Side-chain changes in a minibinder designed against a mannosyltransferase

The starting design was a 63-residue, three-helix minibinder modelled against a largely helical surface of a mannosyltransferase from Pseudomonadota. All structures were computed rather than measured, and each reported effect rests on a prediction model's assessment of the interface.

Target sequence, possibly one domain of the protein: MIPKTLHFIWVGDETKRPDNCIGTWRARNPDWEITVWGNESLQERGWINGRHMSEMSERELNGVADMMRWEIVYEHGGVVVDADSVCVRPLDDHLLDCEAFACWESEIARPGLIAAGYFGSVPRNPFVGQIIMDIFNEPTVVDRMAWETVGPQRLTDAYRKYQYHGLRIYPSHYFIPEHFTGVKYDGPDPVYADQLWGSTRHIYDHIHRHALGAAAGSDPLASAA

Starting binder sequence: MTIKEAEKLYEKLRKGGYVSDDDKAFLRKYLKRLEELAEDLKLFSNRPDFDRLIAEFKSKLDK

Co-folded model of the target and the binder:
């Protein structure tokens, strides 16, 4: 069973950390242990992929956070959620009755891509350990975008490569009820999280040009870092 | 210690340079995490570069 521990990761400018968003998770999940990992943790822990984190820190702080996610969840187990998300429903216990879980990013807009922003696992899960090792073995992780080398695409590729049967993949709307492409969920099934997406178009535009190739506008994702 | 400083320290150790006792203590935390991951994954596939790095660090840190 996945431990009832929520992890939030925010590195870089801590004055921009969305404490109001983190507060919604604390308020709706009062029996969960909460940990916020920041710049002090990044500097003091001693990370397996610290060399890649160093190189990535000059490019995309969200990639630093993604690599921290894998190592935190591997050591402690529990659930990592995007720090800039809002909890709209208490996490149900049945979500934790698996070795690991994630959700799809969007079954319509990005079929087959597993989101990395909402990830749960038992501690010392060999699948997560293998992701850490695969990143460790790369000569560099900044030859492409962070979502490709250490984020959702890395998770998706590992899931397929190792045929990991222990990953339960929930519907995207559990944690991503509105995709930045405009796809929205309006059905009766549970939604646990929602994104505060603001006017920060630059992050989304960069991701969109790389992934979609279309000229469609989109609202930027709030900082993952 | 910043991530960049840690990277420089890591490379200094690999090249056989002098590393202070405080810096060795930091690197021992790093080595411990590598060893734990290696133990957990010992039945998985080919990792000779990873195991070589662990052995190299052990030798240089006088564990």
């Amino acid at each position: 069973m996945i431990p009832k521990t929520l992890h939030f990761i925010w590195v870089g400018d801590e004055t921009k950390r969305p404490d109001n968003c983190i507060g919604t998770w604390r308020a709706r999940n009062p029996d969960w242990e909460i940990t916020v990992w920041g710049n002090e943790s990044l500097q003091e822990r001693g990370w397996i992929n610290g060399r890649h984190m160093s190189e990535m820190s000059e490019r995309e702080l969200n990639g630093v956070a993604d690599m921290m996610r894998w190592e935190i969840v591997y050591e402690h187990g529990g659930v990592v959620v995007d720090a800039d998300s809002v909890c709209v429903r208490p996490l149900d216990d049945h979500l934790l009755d698996c070795e690991a879980f994630a959700c799809w990013e969007s079954e319509i807009a990005r079929p087959g891509l597993i989101a990395a922003g909402y990830f749960g696992s038992v501690p010392r899960n060999p699948f997560v350990g293998q992701i850490i090792m695969d990143i460790f073995n790369e000569p560099t992780v900044v030859d492409r975008m962070a979502w490709e080398t250490v984020g959702p695409q890395r998770l998706t590729d590992a899931y397929r490569k190792y045929q990991y049967h222990g990953l339960r993949i929930y519907p995207s709307h559990y944690f991503i009820p509105e995709h930045f492409t405009g796809v929205k969920y309006d059905g009766p099934d549970p939604v646990y999280a929602d994104q505060l997406w603001g006017s920060t178009r630059h992050i989304y535009d960069h991701i969109h040009r790389h992934a979609l190739g279309a000229a469609a506008g989109s609202d930027p994702l709030a900082s993952a870092a | 210690m910043t991530i960049k400083e840690a990277e420089k320290l890591y490379e200094k150790l690999r090249k056989g340079g002098y590393v202070s006792d405080d810096d060795k203590a930091f690197l021992r935390k790093y080595l411990k995490r590598l060893e734990e991951l290696a133990e957990d994954l010992k039945l998985f596939s080919n990792r000779p570069d990873f195991d070589r790095l662990i052995a190299e660090f052990k030798s240089k840190l006088d564990k």

The binder's second helix ran through the middle of the interface, setting Leu34, Leu37 and Leu41 against a mostly nonpolar patch that included target Ile48, Ile132 and Met133. On one side, Ile3 of the first helix met target Leu42, Met53 and Ser54. On the other, Phe50 and Leu53 of the third helix rested on target Phe136.

The first mutant changed binder leucine 41 to serine and asparagine 46 to proline. Leu41 had touched target Pro126, Gly129, Gln130 and Met133, while Asn46 had no consistent partner. The pair was predicted to be harmful and was dropped. No reliable placement on the target emerged. Serine may have left the nonpolar patch uncovered, or proline may have distorted the binder's loop.

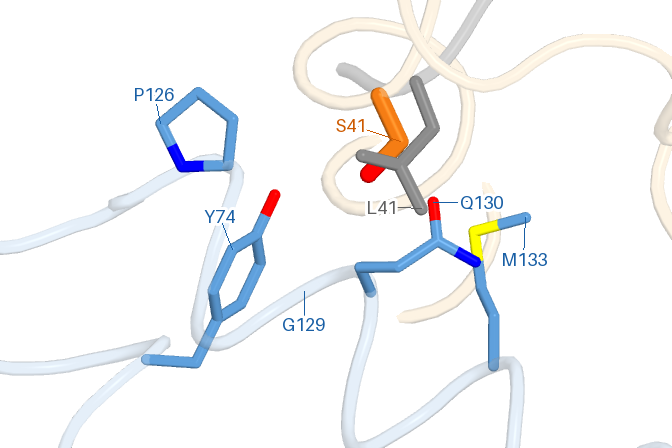
Leucine 41 to serine, with the old side chain in gray, the new one in orange, and target residues including Pro126 and Met133 in blue. Each close-up shows one of several predicted models, with close polar atoms joined by dashes; the text counts only contacts that most of the models share.

The second mutant changed leucine 37 to aspartate and phenylalanine 50 to valine. Leu37 had nestled among target Ile48, Tyr74, Gly129 and Ile132, and Phe50 had covered target Met133 and Phe136. The result was a predicted loss against the starting design. The binder's position became uncertain, plausibly because burying a charge is costly and valine cannot reach as far as a phenyl ring.

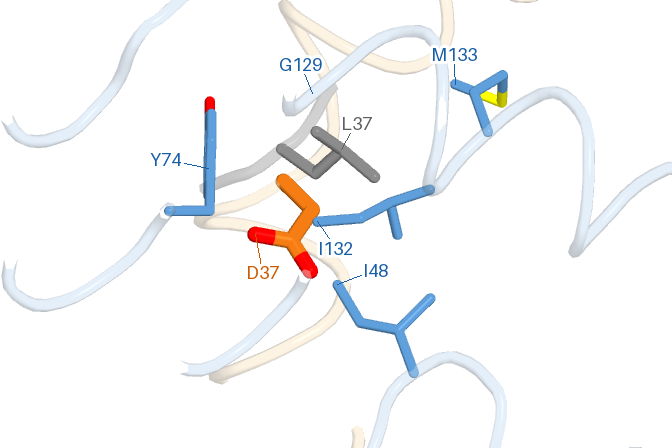
Leucine 37 to aspartate, superimposed on the earlier pose beside target Ile48, Tyr74 and Ile132.

Next, isoleucine 3 was changed to leucine and arginine 33 to histidine. Ile3 had lain against target Leu42, Met53 and Ser54. Arg33 had touched target Ile48, formed a salt bridge with target Glu75 and hydrogen-bonded to the target backbone at Arg45 and Gly46. These changes were expected to hurt, so the starting design remained the current lead. The model could not place the mutant with confidence. Histidine may have been poorly shaped for bonding to that backbone, although its effect was not isolated.

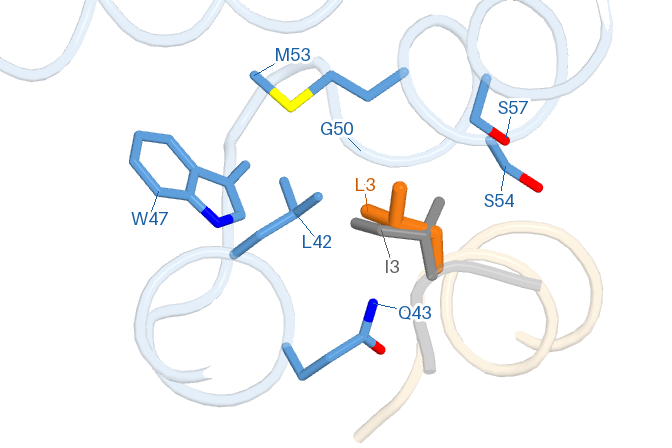
Isoleucine 3 to leucine, near target Leu42, Met53 and Ser54.

The fourth mutant changed glutamate 11, which grazed target Arg51, to isoleucine, and leucine 37, in its pocket by target Ile48 and Ile132, to phenylalanine. It was predicted to bind more weakly than the current lead. No dependable pose was found, perhaps because the pocket could not accommodate a rigid ring.

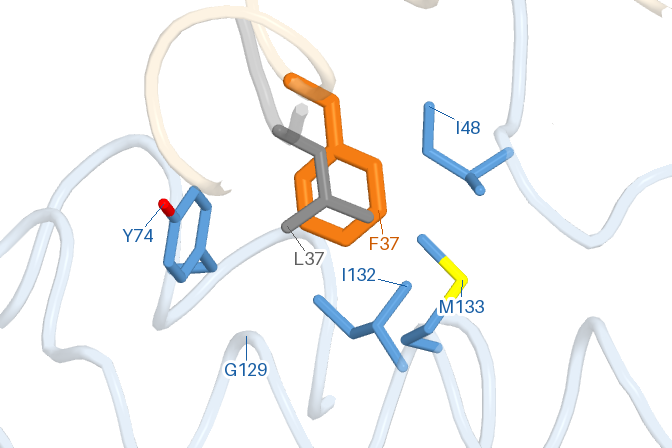
Leucine 37 to phenylalanine, among target Ile48, Tyr74 and Ile132.

The fifth mutant combined isoleucine 3 to leucine with leucine 53 to tyrosine. The old residues had touched the target's Leu42 patch and its Phe136, respectively. This produced a large predicted gain, and the mutant became the current lead. Both new residues kept the same partners, while binder Glu7 moved its hydrogen bond from target Ser54 to the backbone of target Arg51. Tyrosine may have offered Phe136 a broader, aromatic surface. Leu3 had also appeared in a rejected mutant, but with a different companion, so the credit could not be assigned.

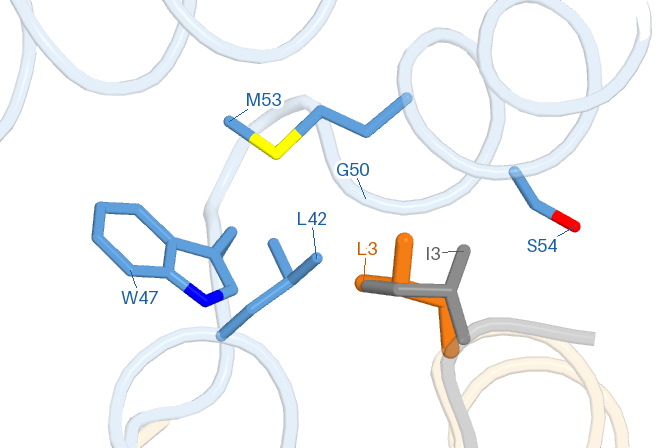
Isoleucine 3 to leucine, beside target Leu42, Gly50, Met53 and Ser54.

On that background, arginine 33 was changed to asparagine, and leucines 34 and 41 to methionine. Arg33 had engaged the target's Arg45 to Ile48 loop and its Glu75, Leu34 had touched target Ile48, and Leu41 had spanned target Pro126 to Met133. The set was predicted to be helpful, and all three changes were carried forward. Asn33 lost the salt bridge but kept a hydrogen bond to the backbone of target Gly46, and both methionines retained the leucines' contacts. Removing a positive charge near target Arg45 may have eased repulsion, or the flexible methionines may have fitted more closely.

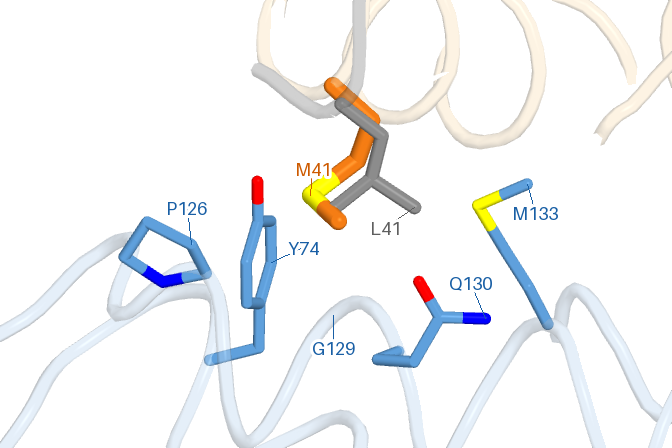
Leucine 41 to methionine, against target Pro126, Gly129, Gln130 and Met133.

The seventh mutant changed tyrosine 30, which lay on target Gly46 and Trp47, to isoleucine, and methionine 34, which lay on target Ile48, to glutamine. It was predicted to bind more tightly and became the current lead. Ile30 touched only Gly46, while Gln34 stayed against Ile48 and added a hydrogen bond to its backbone. Loops often leave backbone groups free for an amide side chain to bond with, and the more compact residue at position 30 may have allowed that approach.

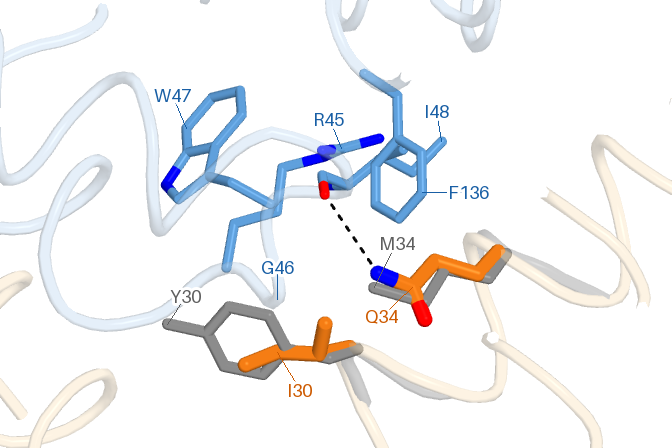
Tyrosine 30 to isoleucine and methionine 34 to glutamine, along target Gly46, Trp47 and Ile48.

The eighth mutant changed glutamate 11 to aspartate, lysine 32 to alanine and serine 45 to aspartate. Of the old residues, only Ser45 had a steady contact, a hydrogen bond to target Gln130. The combination was expected to hurt and was set aside. Asp45 merely brushed Gln130, so the missing bond was a plausible cause, although the other changes could have acted indirectly.

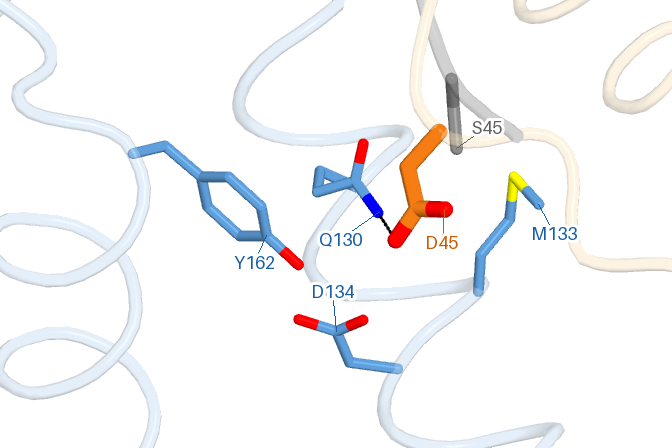
Serine 45 to aspartate, near target Gln130, Met133 and Asp134.

Glutamate 11 to aspartate was then paired with isoleucine 30 to leucine. Glu11 had no regular partner in the current lead, and Ile30 rested on target Gly46. The predicted loss was large. Asp11 remained unengaged, whereas Leu30 reached target Trp47 as well as Gly46, and binder Gln34 lost its hydrogen bond to target Ile48. Leucine branches farther from the backbone than isoleucine does, which may have altered how the helix met the loop.

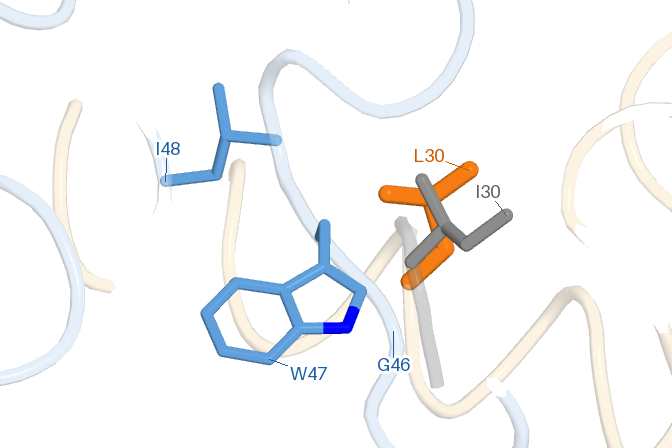
Isoleucine 30 to leucine, beside target Gly46, Trp47 and Ile48.

The tenth mutant changed isoleucine 30, on target Gly46, to leucine, and aspartate 49, which only skimmed target Asn137, to glutamine. It was predicted to bind much more weakly than the current lead. Gln49 stayed peripheral, Leu30 again extended to target Trp47, and binder Gln34 again lost its backbone bond. The recurrence with a different companion pointed to Leu30 as the likely cause.

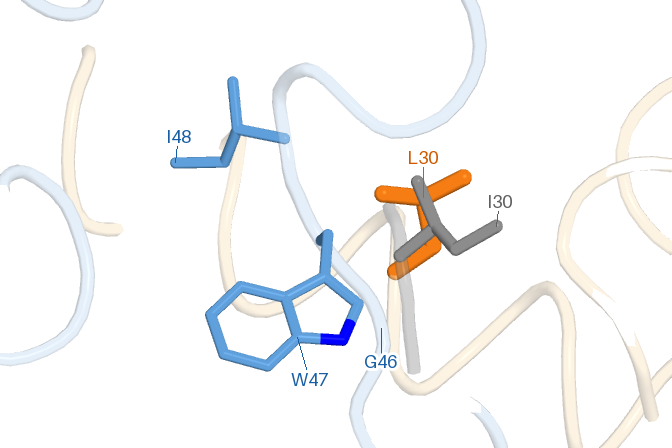
Isoleucine 30 to leucine, with target residues Gly46 to Ile48.

The eleventh mutant changed methionine 1 to tyrosine and isoleucine 30 to serine. Met1 had shared a backbone-to-backbone hydrogen bond with target Gln43, and Ile30 had covered target Gly46. The pair was predicted to be very harmful. Both new residues made only glancing contact, and the binder shifted, losing hydrogen bonds from its Glu7, Lys29 and Asn33 to target Ser54, Glu44 and Gly46, respectively. Serine may have been too small to seat the helix, though Tyr1 could also have contributed.

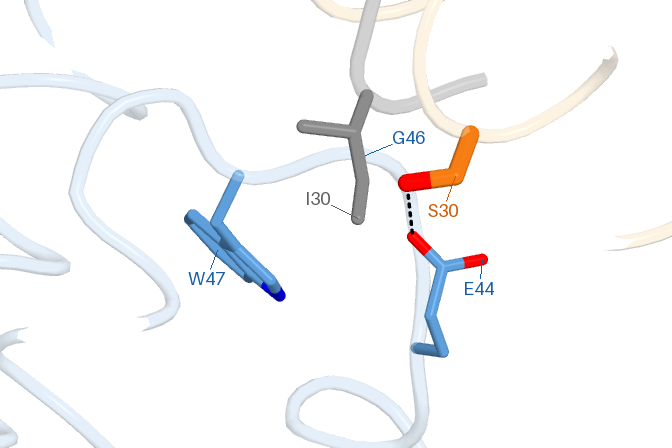
Isoleucine 30 to serine, near target Glu44, Gly46 and Trp47.

The twelfth mutant changed leucine 3 to methionine and leucine 37 to tryptophan. Leu3 had contacted target Leu42, Gly50, Met53 and Ser54, while Leu37 had filled the space among target Ile48, Tyr74, Gly129, Ile132 and Met133. A large predicted loss left the current lead in place. The mutant had no trustworthy pose. As with phenylalanine, an aromatic side chain at position 37 was probably too bulky, although Met3 was not tested separately.

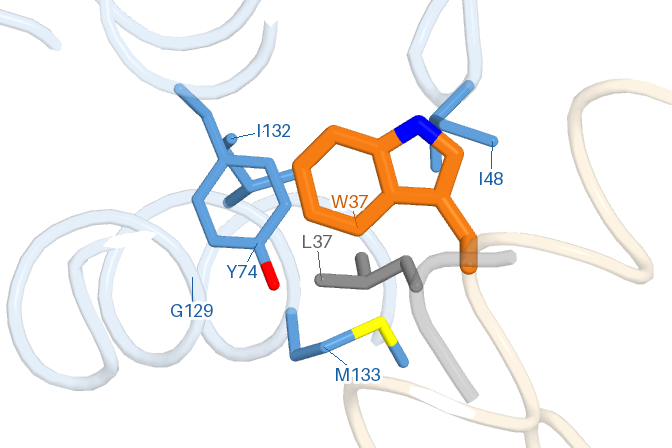
Leucine 37 to tryptophan, among target Ile48, Tyr74, Gly129 and Ile132.

The thirteenth mutant changed isoleucine 30 to leucine, glutamine 34 back to methionine and serine 45 to aspartate. Ile30 had touched target Gly46, and the other two had hydrogen-bonded to target Ile48 and Gln130. Together the changes were expected to hurt, and none was kept. Both hydrogen bonds disappeared, while Leu30 added contact with target Trp47 and Met34 with target Phe136. The loss was milder than in the earlier Leu30 mutants, perhaps because methionine's nonpolar contacts partly compensated.

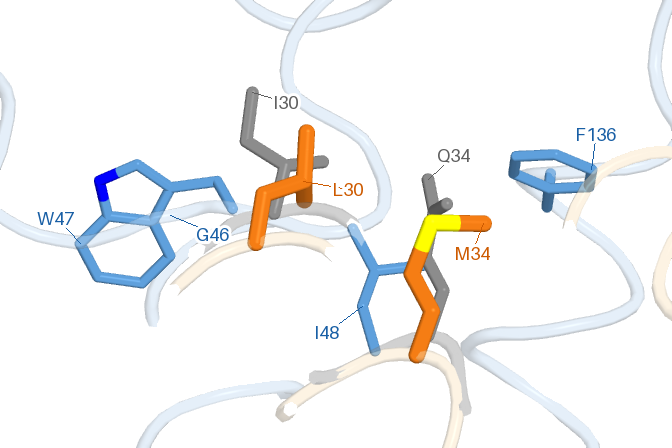
Isoleucine 30 to leucine and glutamine 34 to methionine, near target Gly46, Trp47, Ile48 and Phe136.

The fourteenth mutant changed leucine 3 to threonine and asparagine 33 to isoleucine. Leu3 had occupied the patch around target Leu42 and Met53, and Asn33 had touched target Ile48 while bonding to the backbone of target Gly46. Predicted binding was far weaker, and the binder could not be positioned reliably. Threonine offers less nonpolar surface, and an isoleucine side chain cannot form hydrogen bonds, so either change could have been responsible.

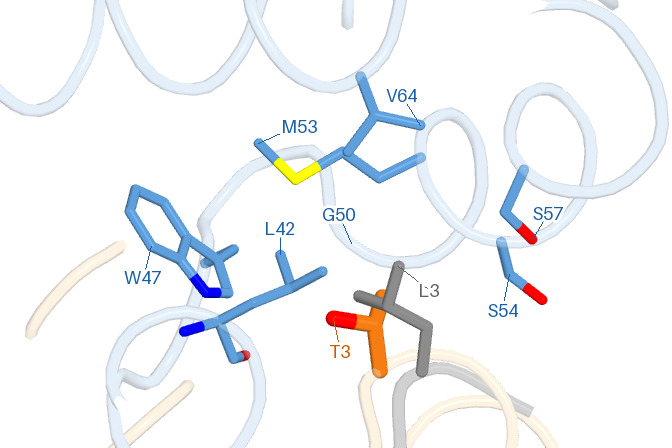
Leucine 3 to threonine, superimposed on the earlier pose beside target Leu42, Met53 and Ser54.

The fifteenth mutant changed isoleucine 30 to leucine, serine 45 to aspartate and asparagine 46 to glycine. Ile30 had met target Gly46, Ser45 had bonded to target Gln130, and Asn46 had no lasting contact. The set was predicted to be strongly harmful. With no credible pose, contacts could not explain the result, though glycine may have loosened the binder's loop alongside two already suspect changes.

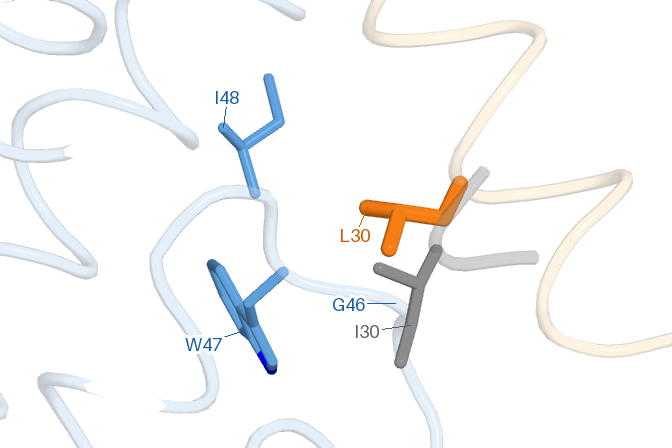
Isoleucine 30 to leucine, shown with target Gly46, Trp47 and Ile48.

The best design overall was therefore the seventh mutant, which carried Leu3, Ile30, Asn33, Gln34, Met41 and Tyr53. It represented a large predicted gain over the start, and its interface was modelled with confidence.

Final binder sequence: MTLKEAEKLYEKLRKGGYVSDDDKAFLRKILKNQEELAEDMKLFSNRPDFDRYIAEFKSKLDK

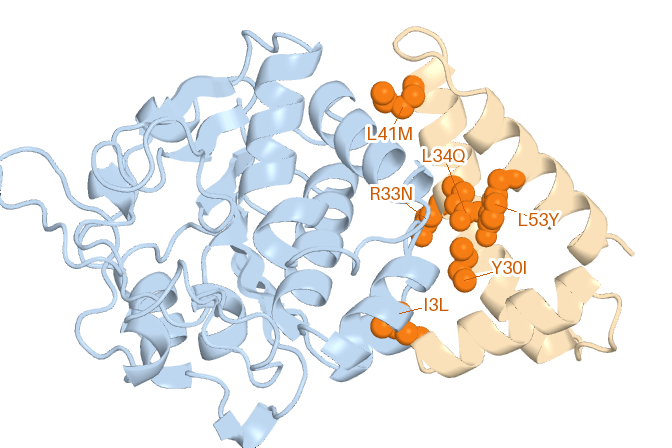
The whole final complex, with the target in pale blue, the binder in pale orange and the side chains that differ from the start as orange spheres.

Taken together, the predictions favored a nonpolar center of well-matched side chains: binder Leu37 between target Ile48, Tyr74 and Ile132, binder Met41 beside target Pro126 and Met133, and aromatic residues at binder positions 50 and 53 against target Phe136. Binder Leu3 covered a separate patch at target Leu42 and Met53. Along the target's Gly46 to Ile48 loop, they favored isoleucine at binder position 30, with neutral amides at 33 and 34 bonding to the target backbone. Polar contacts lined the edge, where binder Lys4, Asp40 and Ser45 paired with target Glu58, Arg124 and Gln130, respectively.

The predictions argued most consistently against leucine at binder position 30 and aspartate or aromatic residues at 37. They also disfavored aspartate at 45, small polar residues at 3, 30 or 41, and histidine or isoleucine at 33. Because every mutant carried several changes, each of these preferences remained an inference from combinations.